# Side-chain replacements in a nanobody against a nematode gamma-glutamylcyclotransferase family protein

A helix-borne arginine, with acidic residues close by in the sequence, distinguishes the site studied here. The target is a gamma-glutamylcyclotransferase family protein from Tylenchina, possibly a single domain of it, and the binder is a nanobody (VHH). All structures and outcomes below come from model predictions, and none is an experimental measurement.

Target sequence: MTYERHLVFLYGTLKTGEPNHHVLNNPDTGVHELIGIGHTIEKFTLVIATQFNIPFLLNEPGKGHQITGEIYSVDEKKLAELDRLEDYPNLYKREKHSIKMINDEVLHAWIYLLPIWSEEIVQTASAPLQIYNSNGPHGRVLEKTKILEIMERENLNLFQLIKGTQEI

Starting nanobody: QVQLQESGGGLVQPGGSLRLSCAASGSISIFNRLGWYRQDPGKGRELVALIYSNGSTDYAGSVKGRFTISRDNAKNTVYLEMSSLKPEDTAVYYCNADYGASVLGEDDFWGQGTQVTVSS

Computed backbone of the complex, before any changes:
């Protein structure tokens, strides 16, 4: 039995109204509660990169913008599911950072950050964003079935595409 | 779309060994994460072992030191070598593959499962 709760800041496709929000809503993987909207106090580089409509929050503190997103309270089971989805610690890392909520309260929440990225990320990155919306003018493939088709046809591994050949 | 098929399950005595295979209908090199899960009746699936595209592995504590996961990209096959089997290892074993990025959400692939029974 666990009743420990964690705060998580979500900035990408898991947000309310974004394509993968239903993953967060799955009761079989734990419980969650939306606390509210806020922004990071620290600046980060948020981009869409690759040929796919994928947001990445790059671990470049002090660069880019204060990032707008949503803070959720989650139990340990849901935090473990988020870790699995983000492939923590192999693809993403997570760190606690200060979030200023709309009501001016400051909360400390886990944020998933991309610590290492390939030249593909550099070459394809959008301009730095303050907020991610999947419906924005990105011109990139968002539909899952099409993403999977392209990956199979081109023998693409997303991990290698995002991190490159270096494993550190 | 890739399909996964497990084989190699069966009945074995405690202390015995089995090798499970998971054959994919397409390239397994596109997946970041391949693994084995198992399920007792009435429970959810639990992680047994994972292998990543970089070759690193991860195991549930209950099987560490007894089970070995491996992959053969040329044969598009994932293996689970099980040794020192215990009655507690009795379950249906499922092969799983996923792309390892949240952009695809819960888009992972499962086999139909293979029964492993360890009877005293």
């Amino acid at each position: 039995m666990t009743y420990e709760r964690h705060l998580v800041f979500l900035y990408g496709t898991l947000k309310t109204g974004e394509p993968n929000h239903h993953v967060l809503n799955n009761p079989d993987t734990g419980v969650h509660e939306l606390i509210g909207i806020g922004h990071t106090i620290e600046k980060f580089t948020l981009v869409i990169a690759t040929q796919f409509n994928i947001p990445f929050l790059l671990n470049e503190p002090g660069k880019g913008h204060q990032i707008t997103g949503e803070i959720y309270s989650v139990d340990e089971k849901k935090l473990a599911e988020l870790d699995r989805l983000e492939d923590y610690p192999n693809l993403y890392k997570r760190e606690k950072h200060s979030i200023k909520m709309i009501n001016d309260e400051v909360l400390h929440a886990w944020i998933y950050l991309l610590p290492i990225w390939s030249e593909e990320i550099v070459q394809t990155a959008s301009a730095p964003l303050q907020i991610y919306n999947s419906n924005g003018p990105h011109g990139r493939v968002l539909e899952k079935t099409k993403i999977l088709e392209i990956m199979e046809r081109e023998n693409l591994n997303l991990f290698q595409l995002i991190k490159g050949t270096q494993e550190i | 779309q890739v399909q996964l098929q497990e084989s190699g399950g069966g009945l074995v005595q405690p202390g015995g060994s089995l090798r499970l295979s998971c054959a994919a209908s397409g390239s397994i090199s596109i997946f970041n994460r391949l693994g084995w899960y198992r399920q007792d009746p009435g429970k959810g699936r639990e992680l047994v072992a994972l292998i990543y595209s970089n070759g690193s592995t991860d195991y549930a504590g209950s099987v560490k030191g007894r089970f070995t996961i491996s992959r053969d990209n040329a044969k598009n096959t994932v293996y689970l070598e099980m040794s020192s089997l215990k009655p507690e290892d009795t379950a249906v074993y499922y092969c799983n593959a996923d792309y390892g990025a949240s952009v695809l959400g819960e888009d992972d692939f499962w086999g139909q499962g293979t029964q492993v029974t360890v009877s005293s």

Numbering is sequential along each chain and follows no antibody scheme. In the starting model, that arginine, target Arg84, forms a salt bridge with binder Asp98 and lies against binder Arg33, which pairs with target Asp87. The nanobody's CDR1 loop follows the target from Glu152 to Phe159, while CDR3 reaches Asn20 and the hydrophobic residues Ile147, Leu148, Met151 and Leu158. Each step alters the best design so far and is compared with it.

## Step 1: I30D

The replacement I30D in CDR1 is expected to reduce affinity sharply. Binder Ile30 rests against target Glu152, Asn155 and Leu156, whereas the aspartate variant cannot be placed reliably on the target. Aspartate removes hydrophobic surface and would bring a negative charge near Glu152, either of which could explain the loss. The starting design is kept.

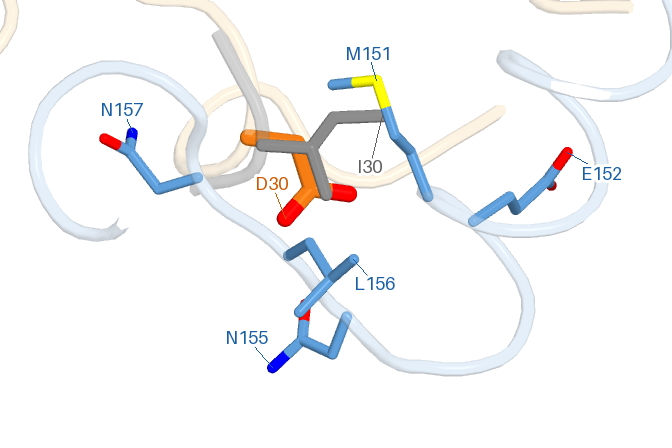
Binder I30D beside target Glu152, Asn155 and Leu156, with the old side chain gray, the new one orange and target residues blue. Each close-up shows one of several predicted models, with close polar atoms joined by dashes; the description keeps to bonds found in a majority of the models.

## Step 2: I30G and S53E

With I30G in CDR1 and S53E in CDR2, the modelled interaction gets weaker, and the model settles on no dependable arrangement. Glycine removes the side chain that meets target Glu152, Asn155 and Leu156. Glutamate adds length and charge where binder Ser53 only grazes target Asn157, Phe159 and Gln160. Lost packing at position 30 would fit step 1, but the effects cannot be separated, and neither replacement is retained.

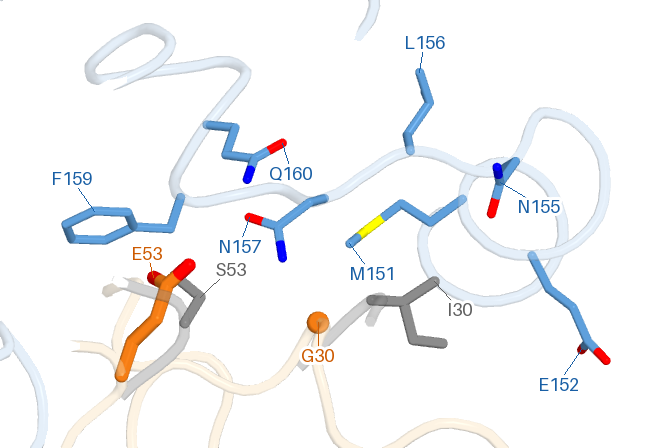
Binder I30G and S53E with target Glu152, Asn155, Leu156, Asn157, Phe159 and Gln160.

## Step 3: D98E

D98E in CDR3 leaves predicted affinity essentially unchanged. Glutamate makes the same salt bridge to target Arg84 as aspartate, and elsewhere binder Leu104 picks up side-chain contact with target Lys144. Arginine is long and flexible, so it can probably accommodate an acidic partner of either length. Asp98 stays.

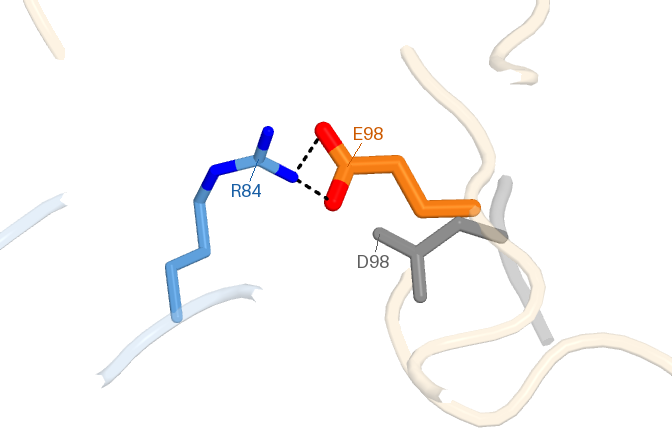
Binder D98E next to target Arg84.

## Step 4: F31D and A101G

The variant combining F31D in CDR1 with A101G in CDR3 scores far below the starting design. Binder Phe31 hydrogen-bonds to target Asn157 through its backbone, and binder Ala101 lies against target Leu158; the variant's own placement is too uncertain to interpret. Both replacements strip away nonpolar surface, and glycine may also loosen CDR3. Either could be responsible, and both are discarded.

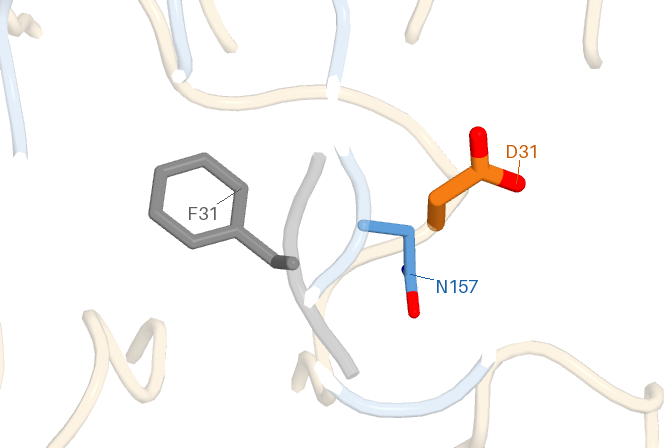
Binder F31D near target Asn157, with the variant superimposed on the earlier design's pose.

## Step 5: I30L and E106R

Together, I30L in CDR1 and E106R in CDR3 make no appreciable difference to the modelled interaction. Leucine meets target Glu152, Asn155 and Leu156 just as isoleucine does, consistent with position 30 needing hydrophobic bulk more than one exact shape. Binder Glu106 contacts target Val23 and hydrogen-bonds to target Asn26, while arginine merely brushes Val23. Binder Leu104 again gains contact with target Lys144. The Asn26 bond appears dispensable, although opposing effects could be cancelling. The starting design remains the best so far.

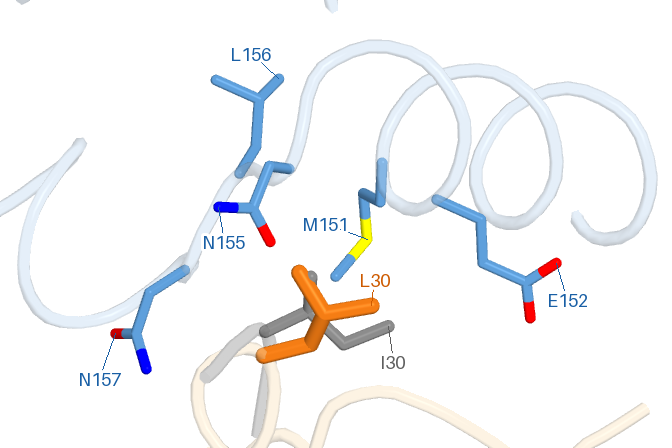
Binder I30L among target Met151, Glu152, Asn155, Leu156 and Asn157.

## Step 6: A101F and E106D

The CDR3 pair A101F and E106D is expected to enhance affinity. Alanine reaches only target Leu158, but phenylalanine spans target Leu91, Leu158 and Phe159. The shorter Asp106 keeps contact with target Val23 and gives up the bond to Asn26.

Neighbouring loops adjust. Binder Ile30 trades target Asn155 for Met151, binder Asn54 takes over from Asn32 against target Phe159, and binder Phe31 loses its backbone bond to target Asn157. Fuller coverage of a hydrophobic patch is a plausible source of the gain, though the ring is not tested alone. Both replacements are carried forward.

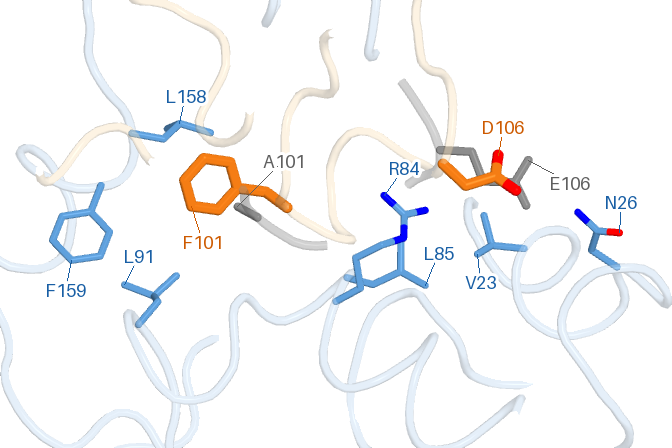
Binder A101F and E106D with target Val23, Asn26, Leu91, Leu158 and Phe159.

## Step 7: L104W and G105H

Introducing L104W and G105H into CDR3 weakens the modelled interaction. Binder Leu104 nestles among target Ile147, Leu148, Met151 and Leu158, and its backbone bonds to target Lys144. Tryptophan touches Lys144, Ile147 and Leu158 but loses that bond, along with Leu148 and Met151. Binder Gly105 makes only glancing contact, whereas histidine hydrogen-bonds to target Arg84 and leans on Leu85.

Although CDR1 recovers some earlier contacts, binder Ser102 loses its bond to target Glu86 and binder Val103 leaves target Ile54. The added bulk seems to unseat this stretch of CDR3, and the pair is dropped.

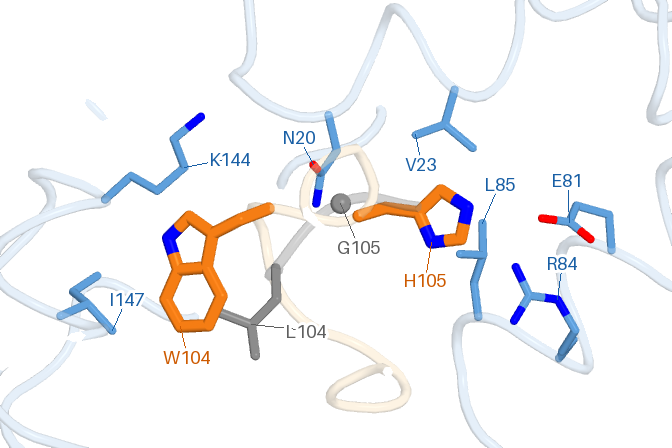
Binder L104W and G105H with target Arg84, Leu85, Lys144 and Ile147.

## Step 8: S29G and R33L

A design carrying S29G and R33L, both in CDR1, scores below the best design so far, and no trustworthy pose emerges. Glycine lacks the hydroxyl with which binder Ser29 can bond to target Asn155. Binder Arg33 lies along target Arg84 and hydrogen-bonds to its backbone, a bond that leucine's side chain cannot make. Removing the repulsion between the arginines apparently does not compensate for these losses. Neither replacement is adopted.

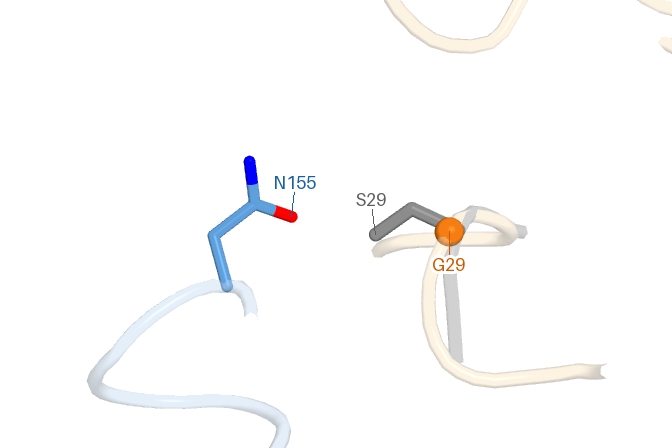
Binder S29G beside target Asn155.

## Step 9: S29V

On its own, S29V strengthens the modelled interaction. Serine's hydrogen bond to target Asn155 gives way to valine packing against the same residue, and the binder backbone at position 29 now bonds to target Asn157. Valine may cover this loop better and, being branched, restrain CDR1. The serine hydroxyl is evidently not required, so its loss alone is unlikely to explain step 8. Val29 joins the best design so far.

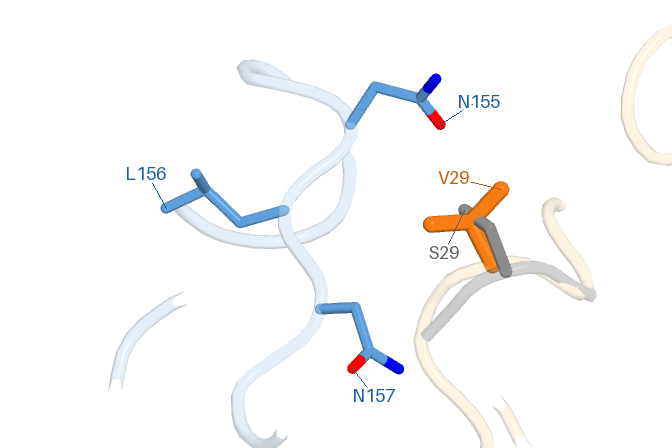
Binder S29V against target Asn155, Leu156 and Asn157.

## Step 10: S53G and L104I

S53G in CDR2, combined with L104I in CDR3, is expected to reduce affinity. Position 53 skims target Asn157, Phe159 and Gln160 as either serine or glycine. Ile104 preserves the backbone bond to target Lys144 and contacts Lys144, Leu148 and Leu158, but no longer meets Ile147 or Met151. Elsewhere, binder Ile30 regains target Glu152 and binder Asn32 regains target Phe159. Isoleucine branches nearer the backbone than leucine and may fit the helix face less well, though flexibility from glycine could also contribute. Ser53 and Leu104 remain.

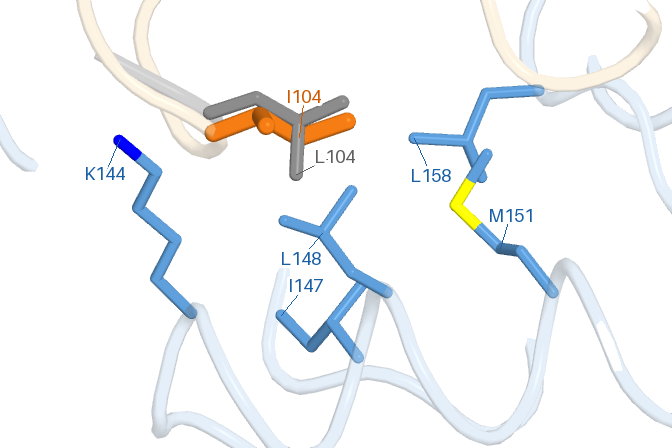
Binder L104I with target Lys144, Ile147, Leu148, Met151 and Leu158.

## Step 11: G105H and D106L

Pairing G105H with D106L in CDR3 makes the modelled interaction much weaker. Histidine presses against target Val23 and Leu85, which glycine hardly reaches. Binder Asp106 contacts Val23, albeit near the like-charged target Glu81, while leucine finds no stable partner. Binder Leu104 loses its backbone bond to target Lys144, despite added packing by binder Ile30 and Tyr99.

That bond also disappears in step 7, suggesting that the loop needs glycine's small size or backbone freedom at position 105. An unpartnered leucine may add to the cost. Both replacements are set aside.

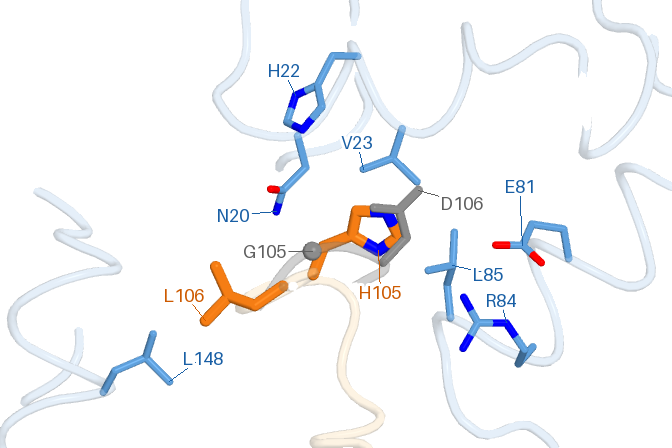
Binder G105H and D106L near target Asn20, Val23, Glu81 and Leu85.

## Step 12: F101M

The F101M variant scores about level with the best design so far. Methionine keeps target Leu91 and Leu158 and exchanges Phe159 for Ile162, while binder Asn32 gains contact with Phe159. The patch therefore seems to accept a large nonpolar side chain with or without a ring. Phe101 is kept.

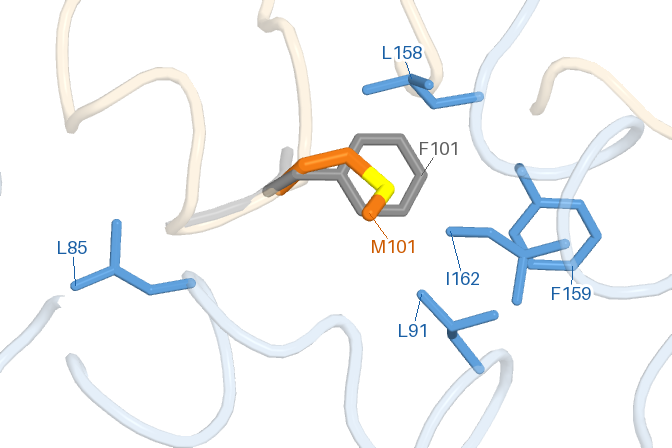
Binder F101M among target Leu91, Leu158, Phe159 and Ile162.

## Step 13: S102E and L104H

Predicted affinity falls with S102E and L104H in CDR3. Binder Ser102 hydrogen-bonds to target Asn20, Leu85 and Glu86. Glutamate retains the backbone bond to Asn20 and reaches target Thr13 and Ile54, but it loses Leu85 and sets a negative charge beside Glu86. His104 touches only target Lys144, giving up leucine's backbone bond and hydrophobic contacts.

Binder Asp106 also leaves target Val23, although binder Ile30 and Tyr99 gain packing. Charge repulsion and an uncovered hydrophobic surface are both plausible causes, and the variant is not taken forward.

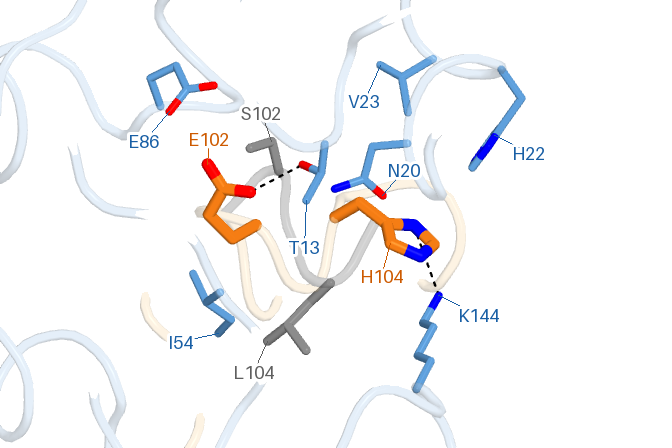
Binder S102E and L104H with target Thr13, Asn20, Ile54, Glu86 and Lys144.

## Step 14: F101Y and D108R

With F101Y and D108R in CDR3, the design scores above the best so far. Tyrosine preserves the packing against target Leu91, Leu158 and Phe159 and adds a hydrogen bond to the Phe159 backbone. Binder Asp108 has no lasting target contact, whereas arginine lies against target Arg84. Arginines can stack despite their shared charge, and nearby binder Asp98 may offset the repulsion.

Binder Val29 loses its backbone bond to target Asn157, and binder Leu104 loses target Leu158. The new contacts appear to outweigh these losses, but neither replacement can be credited alone. Both are carried forward.

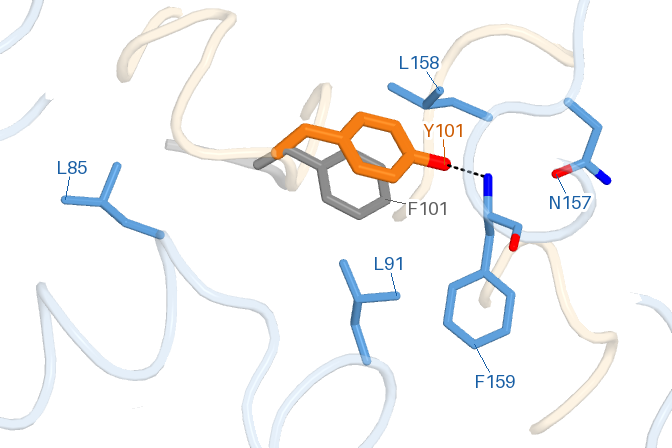
Binder F101Y with target Leu91, Leu158 and Phe159.

## Step 15: S53N and N54V

The CDR2 replacements S53N and N54V are expected to reduce affinity. Asn53 forms a hydrogen bond to target Asn157, which serine only grazes, and Val54 contacts target Phe159 as asparagine does. These contacts do not account for the decline. Both replacements are left out.

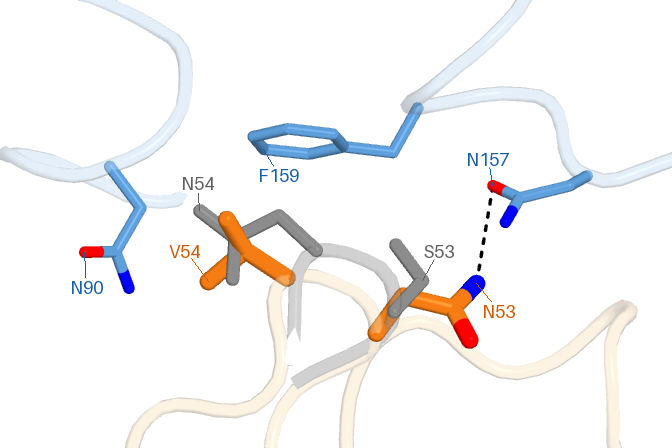
Binder S53N and N54V near target Asn90, Asn157 and Phe159.

## The resulting design

The design from step 14 is the best overall, differing from the start by S29V, A101Y, E106D and D108R. It scores far above the starting nanobody, although confidence in its predicted interface is only moderate.

Final nanobody: QVQLQESGGGLVQPGGSLRLSCAASGSIVIFNRLGWYRQDPGKGRELVALIYSNGSTDYAGSVKGRFTISRDNAKNTVYLEMSSLKPEDTAVYYCNADYGYSVLGDDRFWGQGTQVTVSS

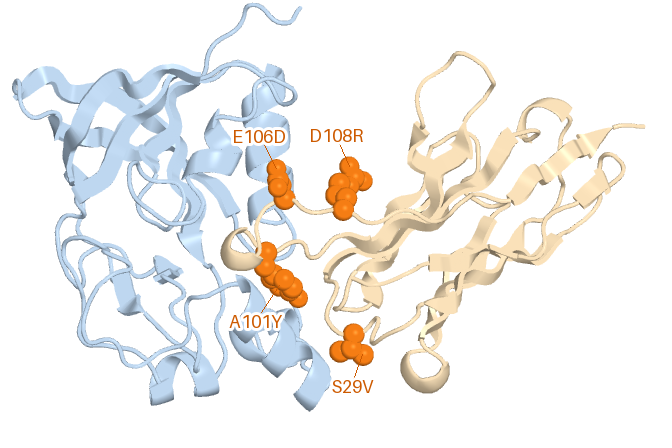
The whole final complex, with the target pale blue, the binder pale orange and side chains that differ from the start shown as orange spheres.

## What the predictions favor at this site

CDR3 carries much of the modelled interface. The predictions favor a large, mostly nonpolar side chain at binder position 101, over target Leu91, Leu158 and Phe159. Phenylalanine and methionine perform alike, and tyrosine adds a bond to the target backbone. They also favor leucine at 104 against target Ile147, Leu148 and Met151, flanked by Ser102 and Val103, which bond to target Asn20, and by glycine at 105.

Around target Arg84, the favored arrangement has either acidic residue at binder position 98 and keeps binder Arg33, which also pairs with target Asp87. Binder Arg108 is accommodated there despite its charge. In CDR1, hydrophobic side chains suit the target stretch from Met151 to Asn157: valine at 29, and isoleucine or probably leucine at 30.

The clearest replacement to avoid is aspartate at binder position 30. Evidence from paired replacements also argues against glycine at 29, 30 or 101, aspartate at 31, leucine at 33 or 106, glutamate at 102, histidine at 105, and tryptophan, isoleucine or histidine at 104. No variant altering Ser53 or Asn54 improves predicted affinity, even when it adds a hydrogen bond.